# Reshaping a Minibinder for an Rrf2 Family Regulator

Our target is an Rrf2 family transcriptional regulator from Clostridia.

Here is its sequence: MFRISTKGSYGLRAVLDIAKNSRGKPVPLKDIAERQEISEGYLEQLLTVLRRAGIVKSIRGQSGGFILAKKPQDISVGEIIRVLEGPIAPMDCVEDGTYPSCDNINQCVLRLVWLRLKERIEEAVDTITIEDLCSEAGQKQQGKKDQ

And here is the minibinder we start from: GKDPVEEVERLIRRFKYFLRELIRLFKMLGGYEEFKEELRDIVDELFEFFMEILRRLLGPDSPEMRRFERKLREIMREFEEAIR

Predicted complex (target, then binder):
Amino acid sequence: MFRISTKGSYGLRAVLDIAKNSRGKPVPLKDIAERQEISEGYLEQLLTVLRRAGIVKSIRGQSGGFILAKKPQDISVGEIIRVLEGPIAPMDCVEDGTYPSCDNINQCVLRLVWLRLKERIEEAVDTITIEDLCSEAGQKQQGKKDQ
Amino acid sequence: GKDPVEEVERLIRRFKYFLRELIRLFKMLGGYEEFKEELRDIVDELFEFFMEILRRLLGPDSPEMRRFERKLREIMREFEEAIR
């Protein structure tokens, strides 16, 4: 069942931090934790999950840290949500891989409504990328000056 | 057997819960404007579907239909204020 928690919020903030601060070099975990005000232990757990999912990479050594595993335009919000929060489904009966039988017409109609909603939310979050969110932050800071 | 009023009440509670999660998602994205517009379209479409279901279950002119329509419209106002 669809839920947004601190996992999703902090994980997204970590990925955005890496995207904004990488400049071709790994971003140290300690720097991310300090900027985002996330405990190092919790951030390490989130980054481990994101690394296993192929969203970030860890680089070892003195100049080590984290980088994005792919370009910011190739990382969607939906992908991050699914990795950190689980399926994007308003009801259990429309989760991916579910093949329920409908016992009555009203349950079938309700399932179709929830399925439509799932599809719409997935389309929205799957088209928003890390690059989009990075550009939006820059546009907000400069939007009043662009007349 | 299942009472249509109880089924509608469960539907409305689930709808309200889901809108709260969408608000959290919107805020997680920093209030990203293009997502705000998508959310409005999605929630408006869902509202129309729920109204049609209510009309079929309760009848278009029943006191129960008017009560639940008011509930849904209040939920919609709260959603709009939360993503403003």
């Amino acid at each position: 069942m669809f839920r947004i928690s601190t996992k999703g919020s902090y994980g997204l903030r970590a990925v955005l931090d890496i995207a904004k601060n990488s400049r071709g070099k790994p971003v140290p975990l300690k720097d991310i934790a300090e900027r985002q005000e996330i405990s190092e232990g919790y951030l390490e757990q989130l980054l481990t999950v994101l690394r296993r999912a192929g969203i970030v990479k860890s680089i070892r050594g003195q100049s080590g840290g984290f980088i994005l595993a792919k370009k910011p335009q190739d990382i969607s919000v939906g992908e991050i949500i699914r990795v950190l929060e689980g399926p994007i489904a308003p009801m259990d009966c429309v989760e991916d891989g579910t093949y329920p039988s409908c016992d009555n017409i009203n349950q079938c109609v309700l399932r179709l409504v929830w399925l439509r909603l799932k599809e719409r939310i997935e389309e929205a979050v799957d088209t928003i990328t890390i690059e989009d969110l990075c550009s939006e932050a820059g546009q907000k800071q400069q939007g009043k000056k662009d007349q | 057997g299942k009472d249509p009023v109880e089924e509608v009440e469960r539907l409305i509670r689930r709808f309200k819960y889901f809108l709260r999660e969408l608000i959290r998602l919107f805020k997680m994205l920093g209030g990203y404007e293009e997502f705000k517009e998508e959310l409005r379209d999605i929630v408006d479409e869902l509202f129309e579907f729920f109204m049609e279901i209510l009309r079929r279950l309760l009848g278009p002119d029943s006191p129960e239909m008017r009560r639940f329509e008011r509930k849904l419209r209040e939920i919609m106002r709260e959603f709009e204020e939360a993503i403003r």

Every structure and outcome we discuss comes from computation rather than measurement.

## Trial 1: F18L and L25I

With F18L and L25I in place, the binder is predicted to roughly match the starting design, which remains our baseline, the design to beat. Both positions lie on binder helix 1. At 18, leucine keeps phenylalanine's contacts with target F2 and P90, while trading target L117 and I121 for W114. At 25, isoleucine meets target I4 and I81 just as leucine does. These greasy surfaces seem to allow some variation in hydrophobic shape.

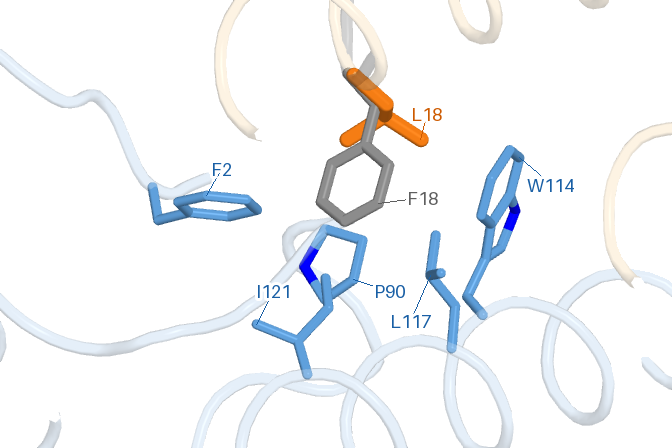
F18L is shown with the old side chain in gray, the new one in orange, and target F2, P90, W114, L117 and I121 in blue. Throughout, dashed lines are the polar contacts of just the one model drawn; the text goes by what most predictions agree on, which may be fewer bonds.

## Trial 2: E21W and R24M

We assess E21W and R24M, and the modelled binder underperforms the baseline, so we drop both. On helix 1, binder E21 rests against target F2 and R3 and hydrogen-bonds to the backbone of I4. Tryptophan contacts target R3, I4 and I121, but without that bond. Methionine at 24 only grazes target I4, where arginine packs properly. Either change could be responsible.

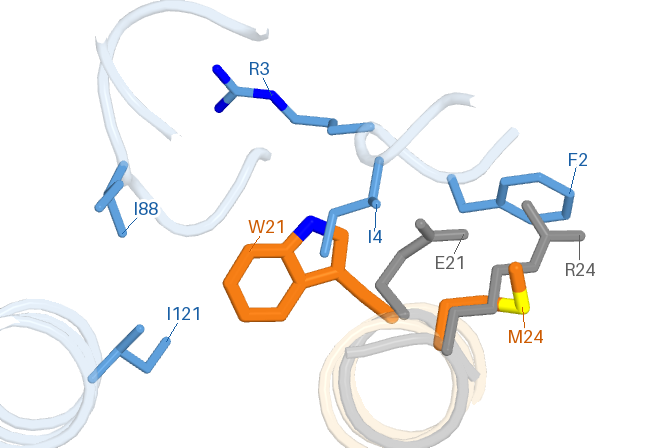
E21W and R24M appear beside target F2, R3, I4 and I121.

## Trial 3: R14V and L29W

When R14V and L29W enter the baseline, predicted binding declines sharply, and we keep neither. Early in helix 1, binder R14 lies against target M1, M91 and W114 and hydrogen-bonds to the P90 backbone. At the helix's far end, binder L29 meets target V77 and L133. The mutant cannot be placed reliably on the target, so we can only suspect that valine reaches too little or tryptophan crowds its site.

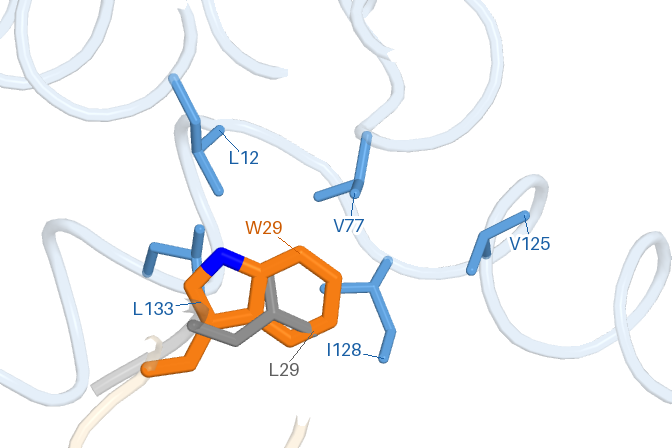
L29W is drawn with target L12, V77, V125, I128 and L133.

## Trial 4: F15L and E21A

The binder bearing F15L and E21A is expected to stick about as well as the baseline, which stays unchanged. Position 15, on helix 1, just brushes target W114 with either side chain. Alanine at 21 retains target F2 but gives up R3 and the hydrogen bond to I4. That suggests the bond is dispensable, and that its loss alone probably doesn't explain trial 2.

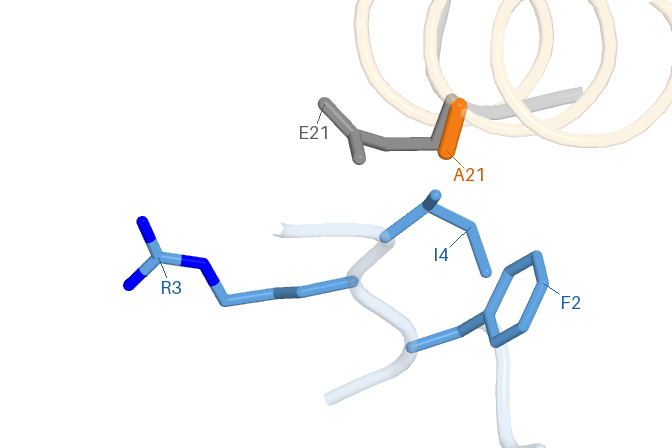
Here is E21A next to target F2, R3 and I4.

## Trial 5: L11I, E21Q and R24K

If I had to sum up the prediction for L11I, E21Q and R24K in a word, it'd be better. All three helix 1 mutations join the baseline.

Yet the contacts offer no clear reason. Isoleucine at 11 keeps target L110 and loses W114. Glutamine at 21 preserves glutamate's packing and hydrogen bond, and lysine at 24 still meets target I4. Glutamine resembles glutamate without the charge, so a negative charge seems unnecessary there, though we cannot credit any single mutation.

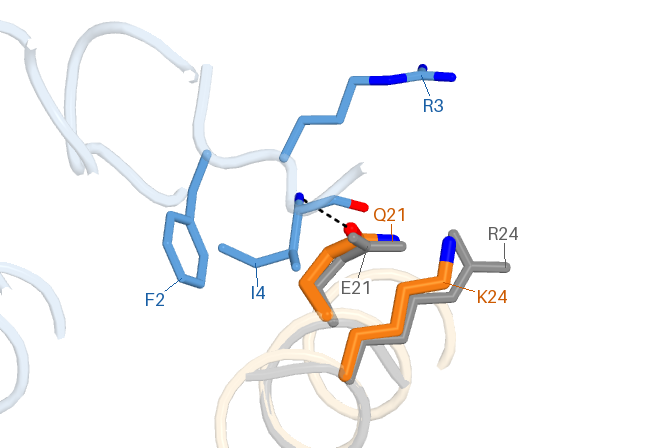
E21Q and R24K are shown alongside target F2, R3 and I4.

## Trial 6: L25M, L29I and E45K

Consider L25M, L29I and E45K. Relative to the baseline, computed affinity is greatly lowered, and we discard them. In the baseline, binder L25 contacts target I4 and I81, and binder L29 contacts target V77. On helix 2, binder E45 forms salt bridges with target R116 and R120. No trustworthy complex emerges for the mutant. Lysine would plausibly be repelled by those arginines, but reshaping the leucines may matter too.

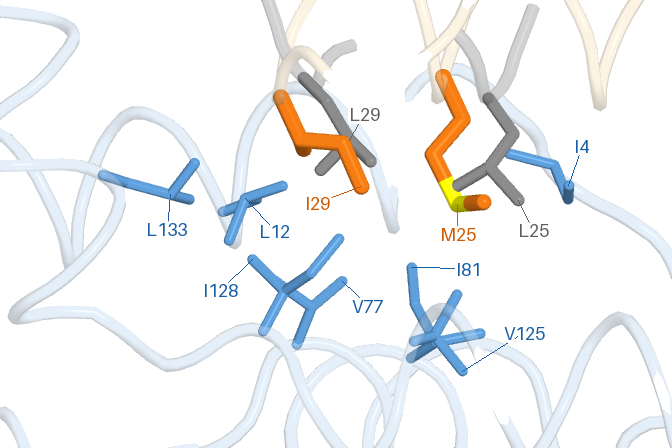
L25M and L29I appear among target I4, V77, I81, V125 and L133.

## Trial 7: R14G, F50L and M51L

With R14G, F50L and M51L in place, the binder is predicted to underperform the baseline, so none is kept. Glycine has no side chain to replace arginine's packing against target M91 and W114. On helix 2, binder F50 covers target L110, V113 and W114, whereas leucine here only skims L110. Position 51 makes no consistent contact either way. Weaker coverage around target W114 is a likely cost, though we cannot divide the blame.

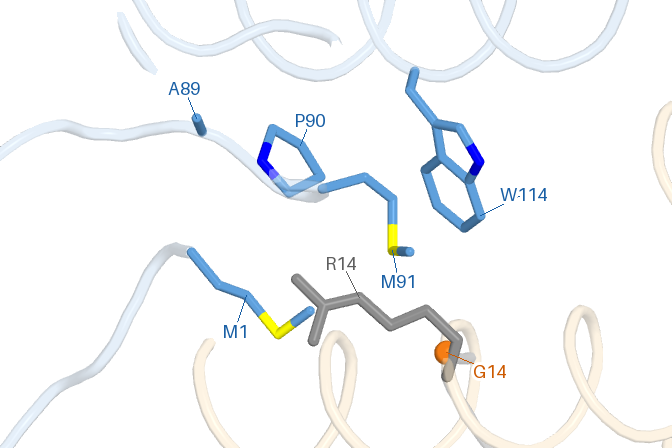
R14G is pictured with target M1, P90, M91 and W114.

## Trial 8: E38S and M76I

We assess E38S and M76I, and the modelled binder performs like the baseline, which we retain. On helix 2, binder E38 forms a salt bridge with target R120, while the short, neutral serine hardly reaches R120 or A124. Position 76, on helix 3, has no stable target contact before or after. This bridge looks expendable, perhaps because binder E45 also pairs with that arginine.

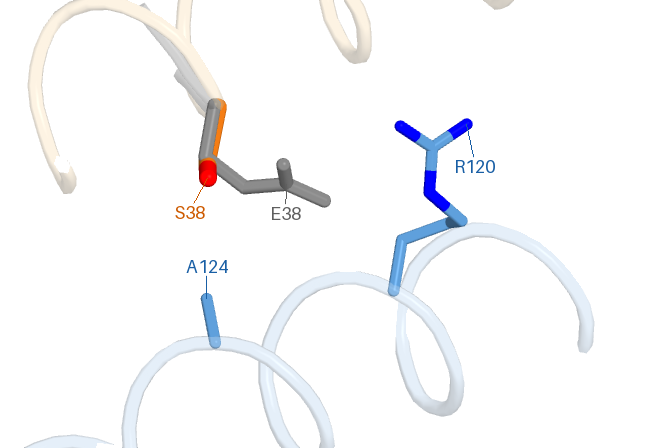
E38S is shown near target R120 and A124.

## Trial 9: F18I and K36R

When F18I and K36R are introduced, predicted binding improves, and this becomes our baseline. Isoleucine at 18 holds on to target P90 and L117 but drops phenylalanine's contacts with F2 and I121. At 36, on helix 2, neither side chain steadily engages the target. A compact hydrophobe may fit position 18 more comfortably, but the contacts don't explain the gain, and the two mutations are not separated.

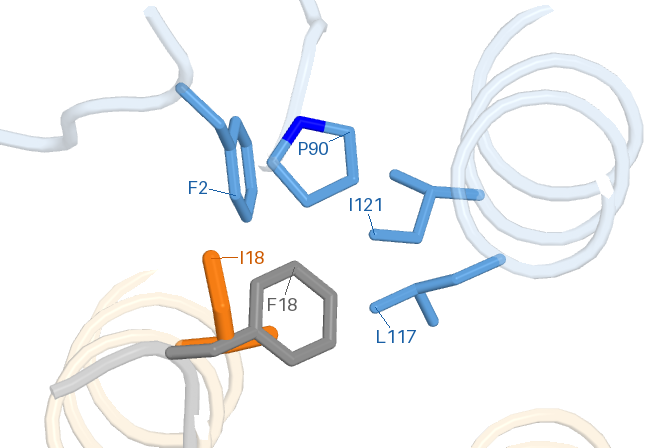
Here is F18I amid target F2, P90, L117 and I121.

## Trial 10: L25R and L46A

The binder bearing L25R and L46A is expected to stick far worse than the baseline, so both go. Binder L25 normally nestles against target I4 and I81, and binder L46, on helix 2, against target L117. The mutant's position is too uncertain for us to read contacts. Chemistry offers two suspects: burying arginine's charge among hydrophobes is expensive, and trimming leucine to alanine can leave a cavity.

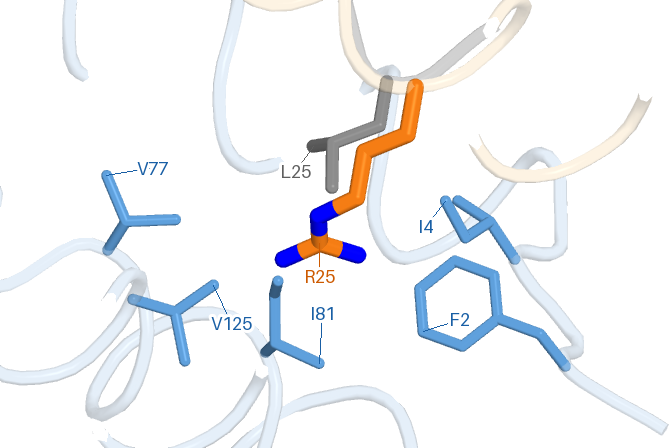
L25R is drawn among target F2, I4, V77, I81 and V125.

## Trial 11: I18S and F26I

If I had to sum up I18S and F26I in a word, it'd be worse, by a wide predicted margin. We keep neither. Where isoleucine packs against target P90 and L117, serine makes only glancing contacts. A small polar group probably serves this oily patch poorly. Position 26, also on helix 1, has no regular target contact in either form, though changing it could disturb the binder's own fold.

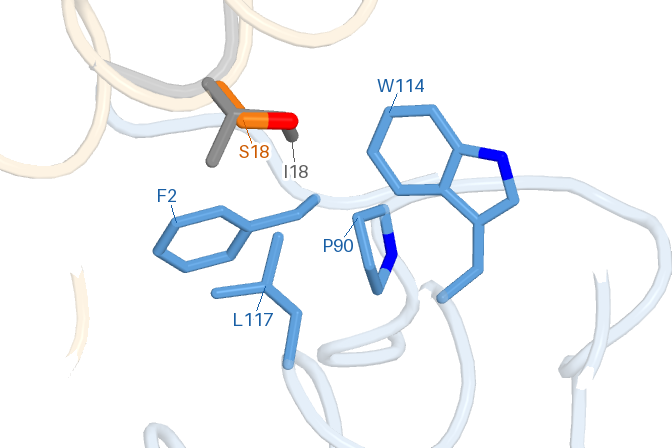
I18S appears with target F2, P90, W114 and L117.

## Trial 12: R14F and E33Q

Consider R14F and E33Q. Computed affinity is lowered relative to the baseline, which stands. Phenylalanine at 14 keeps target M91 and W114 and exchanges M1 for P90, while binder I11 loses target L110. On helix 2, position 33 goes from no steady contact to a hydrogen bond between its backbone and target E136. Since the ring still packs, arginine may offer something more, perhaps its flexibility or polar tip.

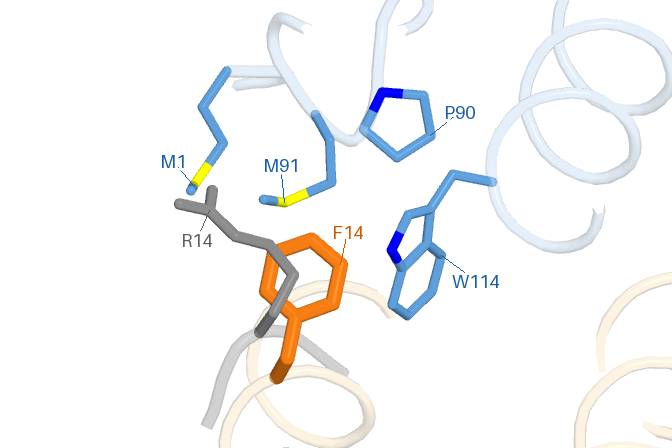
R14F is shown beside target M1, P90, M91 and W114.

## Trial 13: Q21W and I42F

With Q21W and I42F in place, the binder is predicted to fall far short of the baseline, and we drop the pair. Tryptophan adds packing with target I4 and I121, and its hydrogen bond goes to the backbone of target R3 instead of I4. On helix 2, phenylalanine at 42 keeps target R120 and adds L117.

But look at the neighbours. Binder R14, I18 and L22 lose target M1, P90 and F2, respectively. The extra bulk may be displacing the surrounding interface.

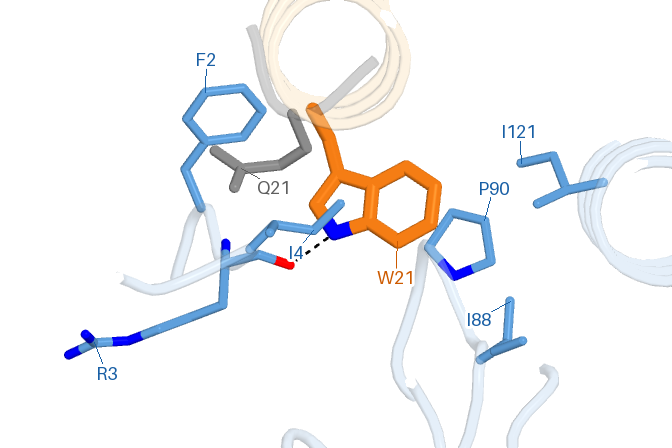
Q21W is pictured among target F2, R3, I4, P90 and I121.

## Trial 14: E33D, D44A and R56M

We assess E33D, D44A and R56M, and the modelled binder performs much like the baseline, so nothing carries forward. None of the original residues, all on helix 2, touches the target consistently. Aspartate at 33 now sits near the like charge of target E136, alanine at 44 remains unengaged, and methionine at 56 grazes target N106. These positions seem peripheral.

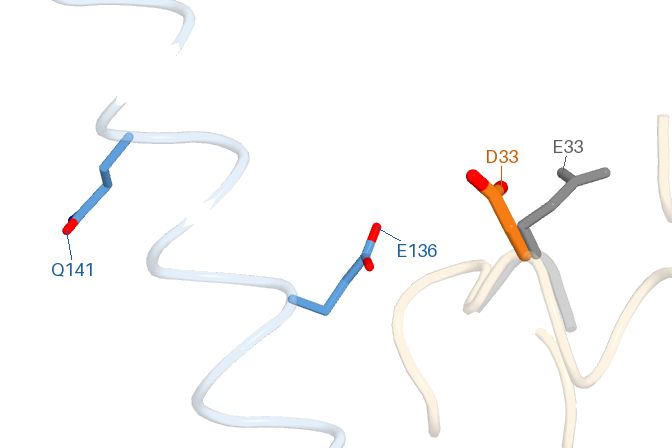
Here is E33D with target E136 and Q141.

## Trial 15: L25I, L29K and E38Q

When L25I, L29K and E38Q enter the baseline, predicted binding declines steeply, and we set them aside. Isoleucine at 25 keeps target I4 and I81 and adds F2 and V125. Lysine at 29 loses target V77 and scarcely reaches L133. Glutamine at 38 retains target A124 but loses the R120 salt bridge. Earlier trials tolerate both L25I and the loss of that bridge, so my main suspect is L29K, which brings charge to a hydrophobic site.

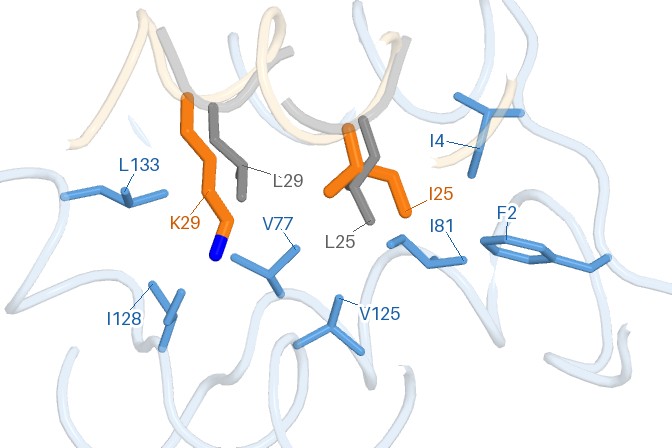
L25I and L29K are drawn with target F2, I4, V77, I81, V125 and L133.

## Trial 16: R14Y, I42V and E45W

The binder bearing R14Y, I42V and E45W is expected to stick much worse than the baseline, and none is retained. Tyrosine at 14 keeps target M91 and W114 but loses M1. Valine at 42 still meets target R120. Tryptophan at 45 leans on target R116 and L117, sacrificing the salt bridges to R116 and R120, while binder L46 loses target L117. Lost charge pairing would fit trial 6 as well, although neither trial isolates it.

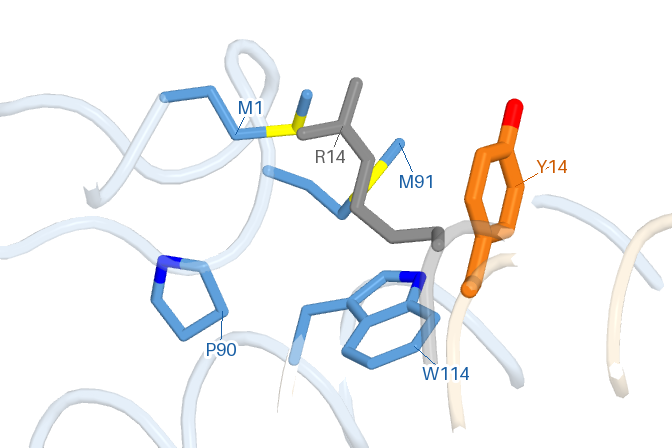
R14Y appears next to target M1, P90, M91 and W114.

## Trial 17: I42F, L46F and F50Y

My one word for the prediction on I42F, L46F and F50Y would be worse, so the baseline stays. Phenylalanine at 42 extends from target R120 to L117 and I121. At 46, it spreads from target L117 to V113, R116 and R120. Tyrosine at 50 keeps target V113 and W114. These added contacts don't explain a decline, but binder F35 loses target V125, hinting that the rings shift how helix 2 sits.

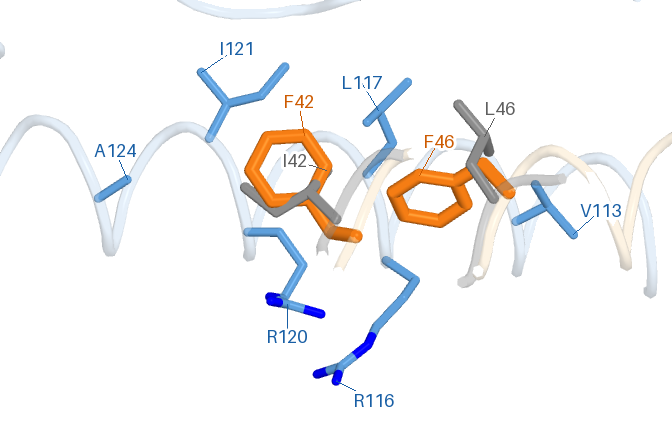
I42F and L46F are shown against target V113, R116, L117, R120 and I121.

## Trial 18: F49N and F50L

Consider F49N and F50L. Relative to the baseline, computed affinity is raised, and we adopt both. These smaller helix 2 residues preserve the phenylalanines' contacts: asparagine at 49 meets target V113, and leucine at 50 meets target V113 and W114. Binder I18 gains target W114, while binder E38 loses target A124. Less bulk may let the helices settle more comfortably. F50L also appears in trial 7, so the decline there more likely involves its companions.

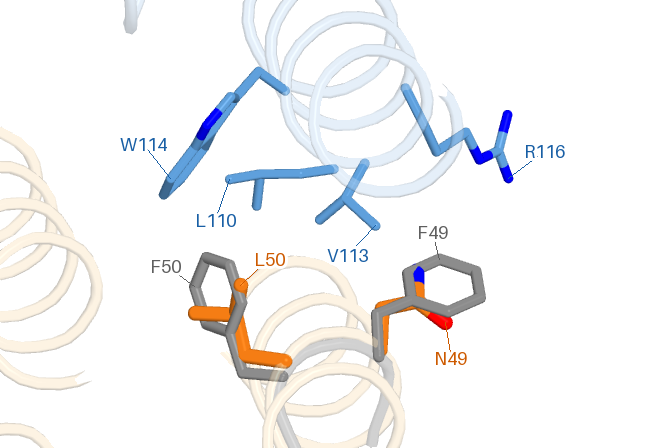
F50L and F49N appear beside target L110, V113, W114 and R116.

## The resulting design

Our overall best carries L11I, F18I, E21Q, R24K, K36R, F49N and F50L. It is predicted to bind far better than the starting design, with a confidently modelled interface.

Here is its sequence: GKDPVEEVERIIRRFKYILRQLIKLFKMLGGYEEFREELRDIVDELFENLMEILRRLLGPDSPEMRRFERKLREIMREFEEAIR

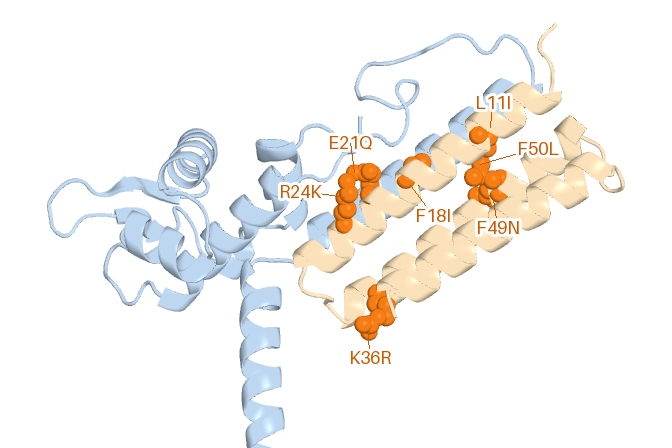
The whole final complex shows the target in pale blue and the binder in pale orange, with side chains that differ from the start as orange spheres.

## What this target wants from a binder

The predictions favor two helices presenting mostly medium-sized hydrophobes, flanked by polar residues. Because every trial combines mutations, the preferences at individual positions remain inferences.

On helix 1, they favor arginine at 14 against target M91 and W114, and a hydrophobe such as isoleucine at 18 against target P90 and L117. Leucines suit 25, facing target I4 and I81, and 29, facing target V77. Glutamine suits 21, beside the target's N-terminal backbone. Binder L22, M28, Y32, F35 and I53 also carry the interface, though alternatives go untested.

On helix 2, they favor isoleucine at 42, leucine at 46, and glutamate at 45 to pair with target R116 and R120. Near target V113, asparagine at 49 with leucine at 50 is preferred over two phenylalanines.

They argue against positive charge at binder positions 25, 29 and 45, a small polar residue at 18, and aromatic rings at 14, 21, 42, 45 and 46. On this target, a bigger side chain can touch more residues and still give a weaker predicted binder.